# A nanobody interface with a phage gp6-like connector protein

The target is the phage gp6-like head-tail connector protein from *Alistipes indistinctus*.

Target sequence: MVTVARIETGDSKITIDEVKSYIHLIGNERDDELQVMLDAAIAAVEDYCNISLRPTTWKLSQDLATDNQKLFYPPVIEVVSINDYDGLQLQYKVLQDIVYIDTASSFICTYKTGEAEDANRYKAAVLAYTGLLFDGNDDNNSFNIVMSRYLPYRML

Starting nanobody, numbered sequentially rather than by an antibody scheme: QVKLEESGGGLVQAGRSLRLSCAASEHFFLFKEMGWFRQAPGKERESVAVISYFDGSTSYADSVKGRFTISRDNAKKTLYLQMNSLKPEDTAVYYCAALSWGQLEYDSWGQGTQVTVSS

Modelled complex:
């Protein structure tokens, strides 16, 4: 099967100070707690929309021999390497977010994504969801309300 | 690291019930999905029951539908599996697992709890 994991995640442009401004919070005593909620909200929006909101390095593992693979969480800005499970470097081409392998193989792909276009729309959803988490609204209805209100046309 | 700790396993007679619990060290909003998996000796680990954080929807293996119920308590950070009408075929190690946002496979696992159903 295919798996994907984050290897490295760069900084988001969405800051804890912006969250504090959005929710009208004064002081720094809850920064660590708020940062956890913000990071969760960013990841949730990234997953819901299949996009990246921050520079991220990914490791994708494809166990089935195949000659193409869609990469997740666009926009893909760089394919760093594709190797088979013996470590042999494979020959490939990239078109948008799809890699094409010259000879069908199982493989490990290391790639990088950047920040999605229209980041302001995604930012609004992140801020709104972070605010709901901070207020103690961490149920599935709260997630649904924010995503449907701010991201009604999610791109898959 | 998120810690998941199962409890409530044991030996039980066929036809009886058992309730498993899974205590998490972190809030459930970190996960897009949580579930119960099981592994019988000499068999591959299989999904038993899954609950989505997104809409609270649940999914069950065909072998347990109508007998098992997954639920969660977000305030207590606890996931449950109510297992009714147990059969000897349900004998396995049961694992609690969580799938973080931005992952495609479960990335947090408990140590497992043994459930043994005698006939």
């Amino acid at each position: 099967m295919v798996t994907v994991a984050r290897i490295e995640t760069g900084d988001s442009k969405i800051t804890i100070d912006e969250v504090k401004s959005y929710i009208h919070l004064i002081g720094n005593e809850r920064d660590d707690e708020l940062q956890v909620m913000l990071d969760a909200a960013i990841a949730a929006v990234e997953d819901y929309c299949n996009i990246s909101l921050r520079p991220t390095t990914w490791k994708l593992s494809q166990d089935l021999a195949t000659d193409n693979q869609k990469l997740f969480y666009p926009p893909v800005i760089e394919v760093v390497s594709i190797n088979d499970y013996d470590g042999l470097q494979l020959q490939y081409k990239v078109l948008q977010d799809i890699v094409y392998i010259d000879t069908a193989s199982s493989f490990i792909c290391t790639y990088k994504t950047g920040e999605a276009e229209d980041a302001n729309r995604y930012k609004a959803a992140v801020l709104a969801y972070t605010g709901l988490l901070f207020d103690g609204n961490d149920d599935n209805n709260s997630f649904n309300i924010v995503m449907s209100r701010y991201l009604p046309y999610r791109m898959l | 690291q998120v810690k998941l700790e199962e409890s409530g396993g044991g030996l039980v007679q066929a036809g009886r019930s058992l309730r498993l619990s899974c205590a998490a060290s972190e809030h459930f909003f970190l996960f897009k999905e949580m579930g119960w998996f099981r592994q019988a000796p000499g068999k591959e680990r299989e999904s038993v029951a899954v609950i989505s954080y997104f809409d609270g929807s649940t999914s069950y293996a065909d072998s347990v539908k109508g007998r098992f119920t997954i639920s969660r308590d977000n305030a207590k950070k606890t996931l449950y599996l109510q297992m009714n009408s147990l059969k000897p075929e349900d004998t396995a190690v049961y694992y609690c697992a969580a799938l973080s946002w931005g992952q495609l496979e479960y990335d947090s696992w408990g140590q497992g709890t043994q459930v043994t159903v005698s006939s």

All structures and binding effects here are computed estimates, which experiments would have to confirm.

## CDR3 and the target's N-terminus

The first variant combines S100N and L104P in the binder, and predicted affinity falls sharply. In the incumbent (the best design so far), S100 only grazes target D47, while L104 packs against target V4 and F72. The variant has no reliable pose. Proline may distort the loop, but the two edits cannot be separated.

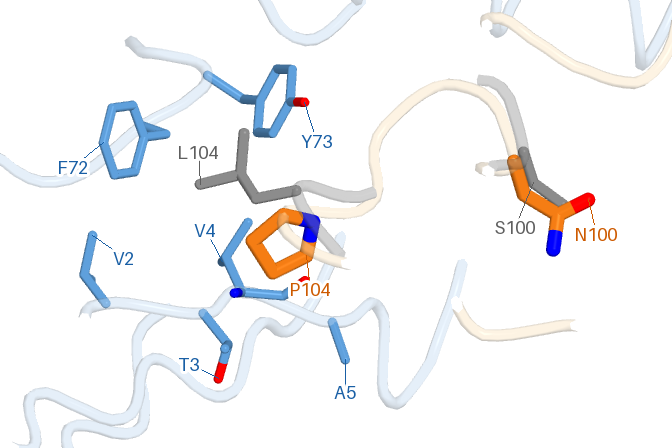
S100N and L104P overlaid on the earlier pose near target V4 and F72, with old side chains gray, new ones orange and target residues blue. Here and below, any dashes link polar atoms that lie close in one sampled model; some don't hold up in repeat predictions, and the text doesn't count them.

Q103S leaves predicted affinity about the same. Glutamine brushes target V4, A5, R6 and Y73, and serine brushes only Y73, so these glancing contacts seem to contribute little. The incumbent keeps Q103.

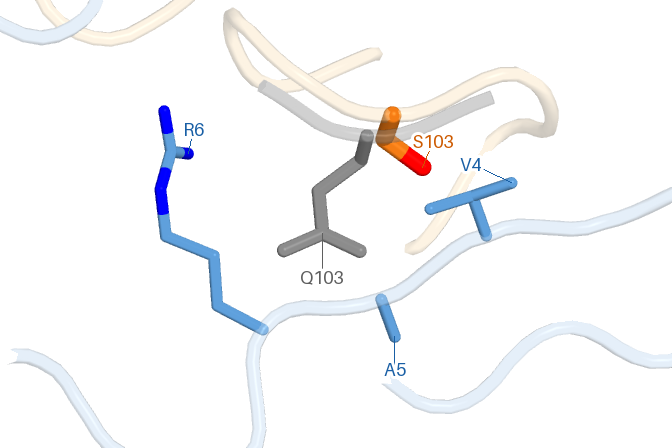
Q103S beside target V4, A5 and R6.

## CDR1 and CDR3 at the target's helices

With F29Y and G102Q together, predicted affinity rises. G102 offers only a backbone hydrogen bond to target D47. Glutamine keeps it, adds hydrogen bonds to target R6 and E46, and packs against A43, W58 and Y73. Its amide, both donor and acceptor, suits these oppositely charged neighbors.

Y29 retains phenylalanine's contacts with target A40, L133 and D138 but loses M37. The new contacts point toward Q102, although neither edit is tested alone. Both enter the incumbent.

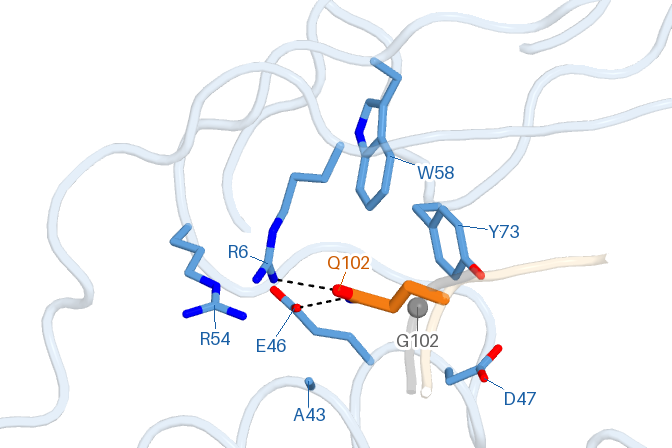
G102Q among target R6, A43, E46, D47, W58 and Y73.

K32Q is predicted to destabilize the complex severely. Binder K32 packs against target D47 and forms a salt bridge with it, which neutral glutamine cannot do. No dependable pose remains, suggesting that this charge pair anchors the binder.

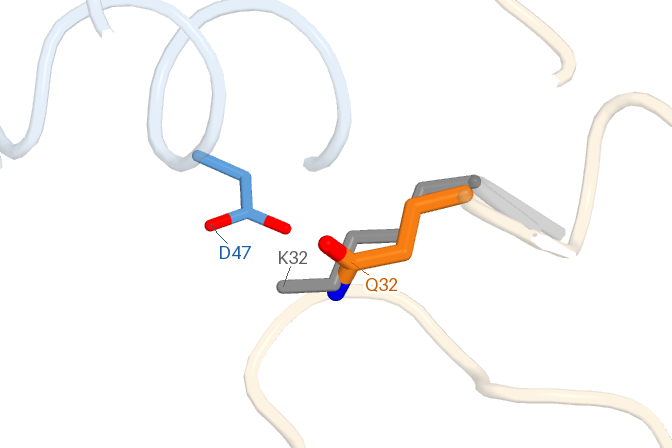
K32Q overlaid on the earlier pose beside target D47.

## CDR2 near target N140

G56N makes little difference to predicted affinity. Glycine hardly reaches target N140, whereas asparagine packs against it and forms a hydrogen bond. The bond may merely replace one with water, and the edit is not kept.

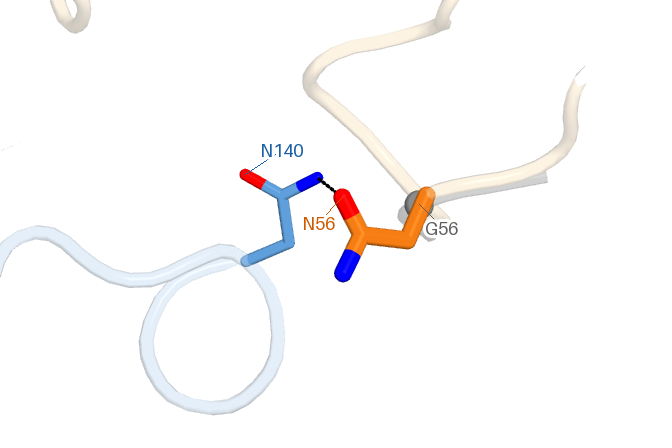
G56N beside target N140.

Predicted affinity falls with D55P. The backbone of binder D55 hydrogen-bonds to target N140, and the variant cannot be placed with confidence. Proline lacks an amide hydrogen and restricts the backbone, either of which could upset this turn.

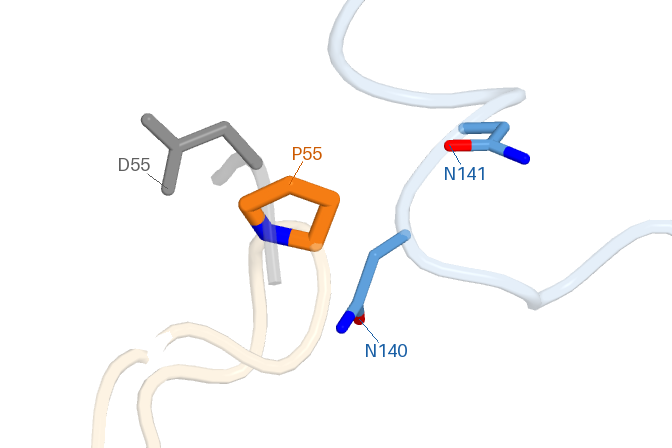
D55P near target N140 and N141.

Pairing D55G with Q103N leaves predicted affinity roughly level. G55 loses the bond to target N140, while N103 gains a backbone-to-backbone hydrogen bond with target R6. The pose shifts, and binder Y53 exchanges its contacts with target Y129 and F143 for a hydrogen bond to D138. Gains may offset losses, and the incumbent stands.

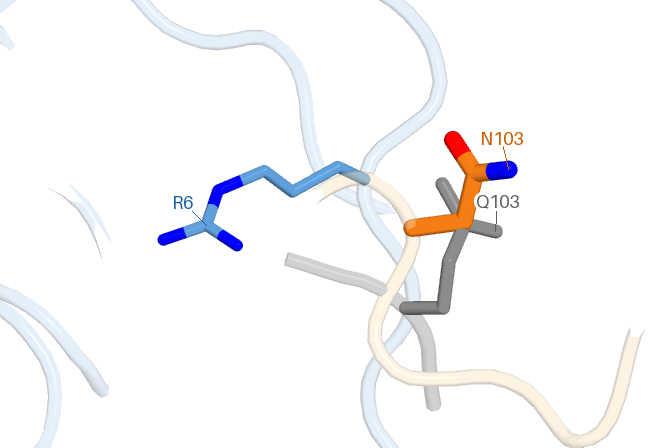
Q103N beside target R6, with the old binder overlaid on the new pose.

## CDR3 and the neighboring loops

For L104Y, predicted affinity is essentially unchanged. Binder L104 packs against target V2, T3, V4 and F72, while tyrosine keeps only T3 and V4. The larger ring appears tolerated without fitting this mostly nonpolar patch any better, so leucine stays.

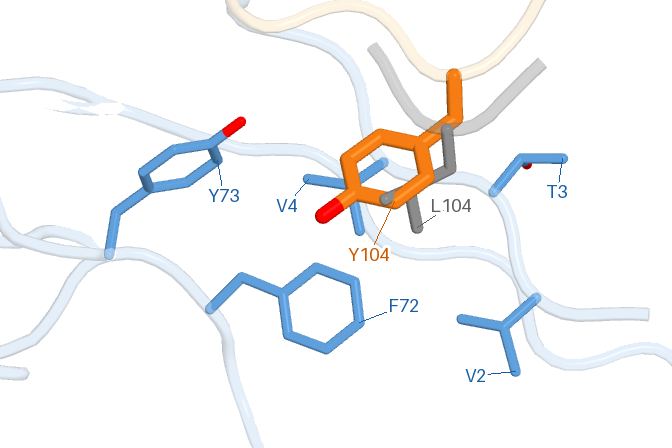
L104Y near target V2, T3, V4 and F72.

The combination of D55Q and Q102K is predicted to weaken binding greatly. With no reliable pose, neither D55's bond to target N140 nor Q102's network is evident. Lysine could pair with target E46, but it cannot accept a hydrogen bond from R6 and may repel it. D55Q could also be responsible.

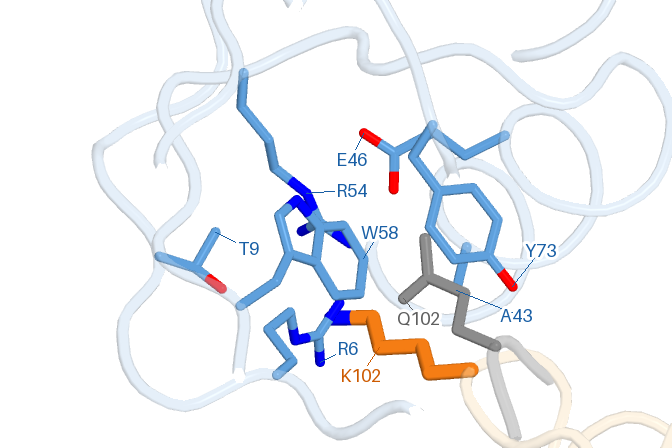
Q102K overlaid on the earlier pose among target R6, E46, W58 and Y73.

When Y29D accompanies D55T, predicted affinity drops steeply. Binder Y29 rests on target A40, L133 and D138, and aspartate would put a negative charge against nonpolar residues and near another acid. Threonine may also disturb the turn at target N140. The variant has no trustworthy pose to distinguish these explanations.

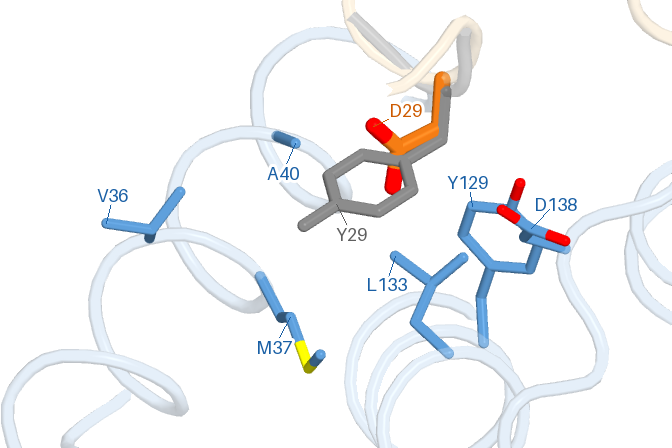
Y29D overlaid on the earlier pose near target A40, L133 and D138.

E105I is predicted to stabilize the complex. Both side chains pack against target M1 and T3, but isoleucine plausibly does so without the cost of stripping water from a charge. Elsewhere, binder F54 and D55 gain contacts with target N144, while Y53 loses its hydrogen bond to the D138 backbone. I105 joins the incumbent.

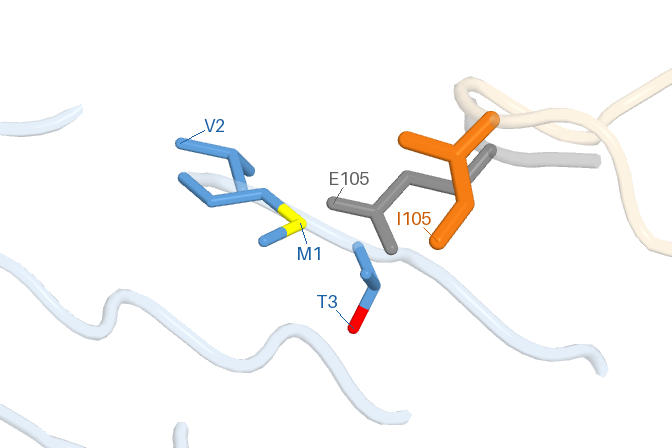
E105I beside target M1, V2 and T3.

## CDR1 and CDR2 around target L133 to N144

D55E with G56V brings a large fall in predicted affinity. In the incumbent, D55 packs against target N144, and G56 makes a backbone-to-backbone hydrogen bond with N140. The variant yields no credible pose. Branched valine may resist a turn that glycine and asparagine allow, though glutamate's share is unknown.

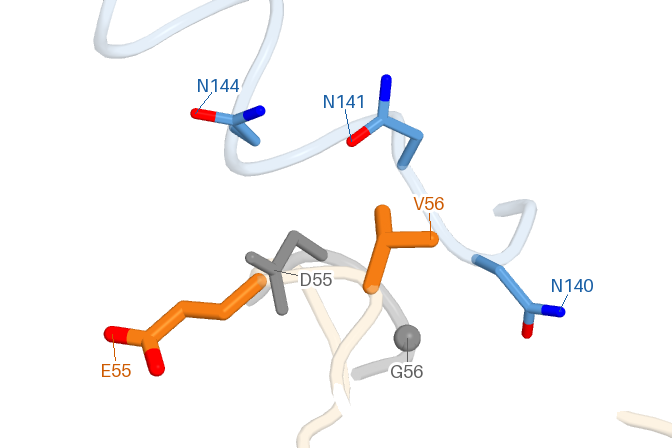
D55E and G56V overlaid on the earlier pose near target N140, N141 and N144.

Y29R and L104F together are predicted to destabilize the complex strongly. They replace the residues covering target A40 and L133 and the patch from V2 to V4 and F72, and the pose becomes uncertain. Since tyrosine was tolerated at binder position 104, the charged arginine is the likelier cause, though it is not isolated.

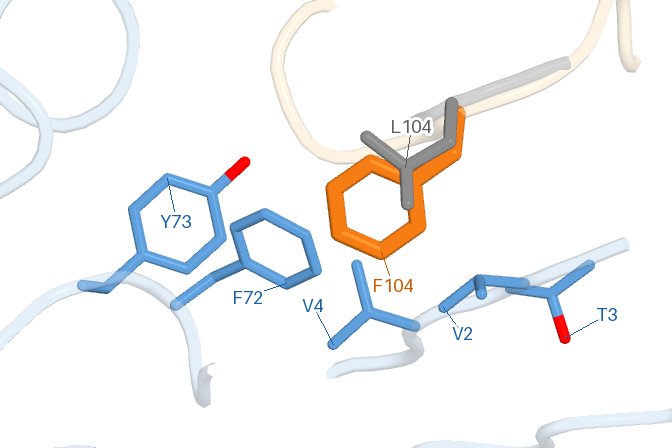
L104F overlaid on the earlier pose near target V2, T3, V4 and F72.

With Y29I alone, predicted affinity falls a long way. Tyrosine's packing on target A40 and L133 gives way to an unresolved pose. Hydrophobicity seems insufficient here, since a short, branched side chain probably cannot span the surface as a ring does.

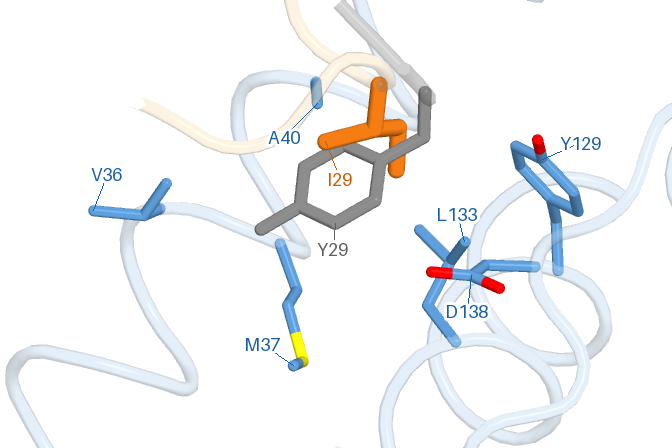
Y29I near target M37, A40, L133 and D138.

Y53R raises predicted affinity. Like tyrosine, arginine hydrogen-bonds to target Y129 and packs on F143. It adds a salt bridge to target D138 and a backbone hydrogen bond to N144, so its length and charge appear well matched to the site.

Binder F54 and D55 lose their N144 contacts, while Y29 reaches target V36, F54 reaches D47, and framework R72 bonds to the D138 backbone. R53 is carried forward.

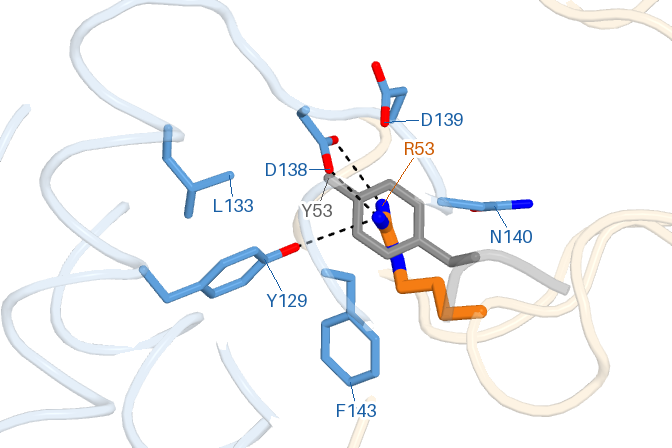
Y53R among target Y129, D138, N140 and F143.

Combining F28L with Y29F lowers predicted affinity drastically. Binder F28 only skims target D138, while Y29 now covers V36, M37, A40 and L133. The variant has no convincing pose. F28 may support the loop's shape, or the tyrosine hydroxyl may matter.

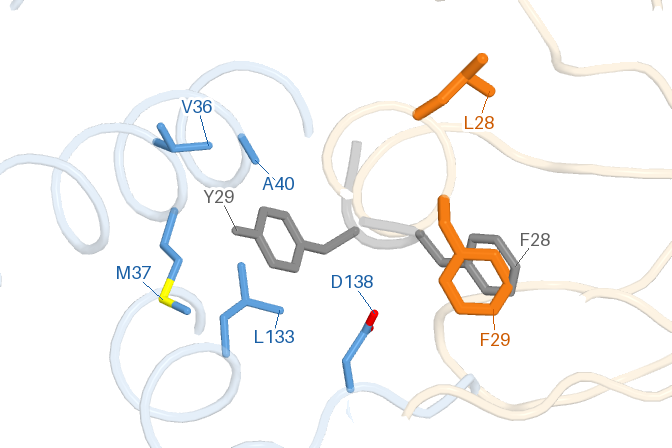
F28L and Y29F overlaid on the earlier pose near target V36, M37, A40, L133 and D138.

Y29F paired with E33Q is likewise predicted to destabilize the complex greatly. Binder E33 has no lasting target contact, and phenylalanine should preserve the ring packing, yet no reliable pose emerges. The contacts do not explain this. Y29F is common to both variants, but it is never isolated, and the starting design accommodates F29.

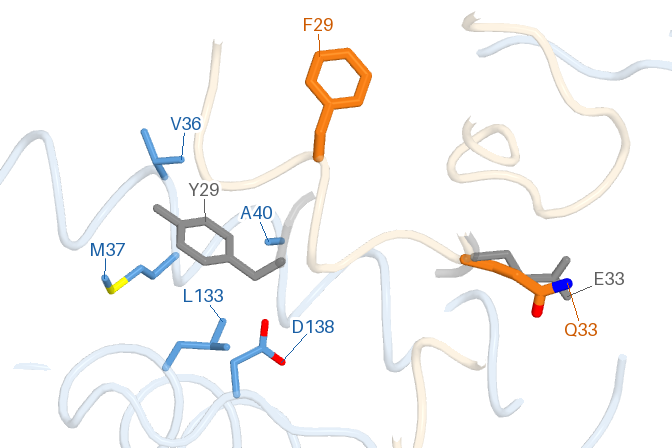
Y29F and E33Q overlaid on the earlier pose near target V36, M37, A40, L133 and D138.

M34L has no appreciable effect on predicted affinity. Neither side chain makes steady contact with the target, as fits a conservative edit outside the interface. The incumbent keeps methionine.

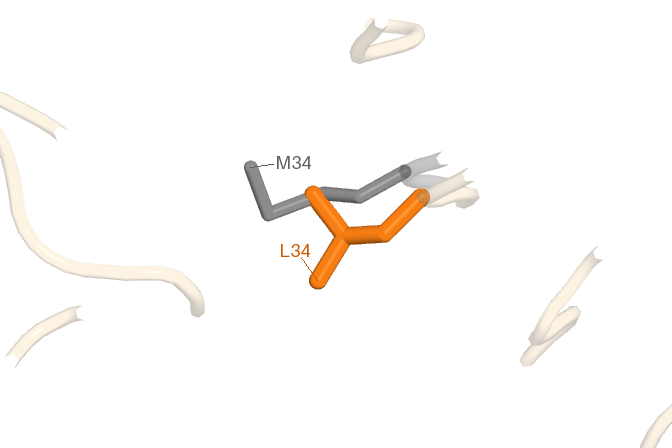
M34L, with no target residue close enough to be drawn.

## The whole interface

The best design carries F29Y, Y53R, G102Q and E105I. Its predicted affinity is far above that of the start, and its interface is modelled with confidence.

Final sequence: QVKLEESGGGLVQAGRSLRLSCAASEHFYLFKEMGWFRQAPGKERESVAVISRFDGSTSYADSVKGRFTISRDNAKKTLYLQMNSLKPEDTAVYYCAALSWQQLIYDSWGQGTQVTVSS

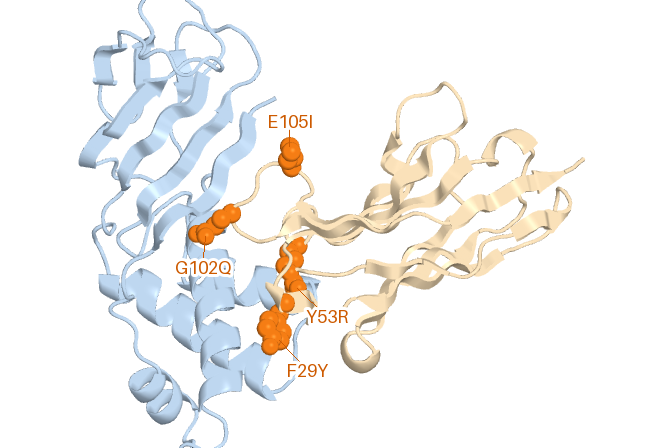
The final complex, with the target pale blue, the binder pale orange and side chains that differ from the start as orange spheres.

The predictions favor a binder that meets the target's acidic residues with positive charge: K32 at D47 and R53 at D138. They favor a neutral amide, Q102, between target R6 and E46, and aliphatic L104 and I105 along the target's N-terminus.

Binder position 29 appears to need an aromatic ring, preferably tyrosine, over target V36, M37, A40 and L133. Binder F54 and W101 add aromatic packing around target D47 and F143, although neither is varied. Positions 34 and 103 tolerate the modest edits tried.

The predictions argue against neutralizing K32, replacing Y29 with isoleucine and placing proline at 55. On the weaker evidence of paired edits, they also disfavor charge at 29, valine at 56, lysine at 102 and proline at 104.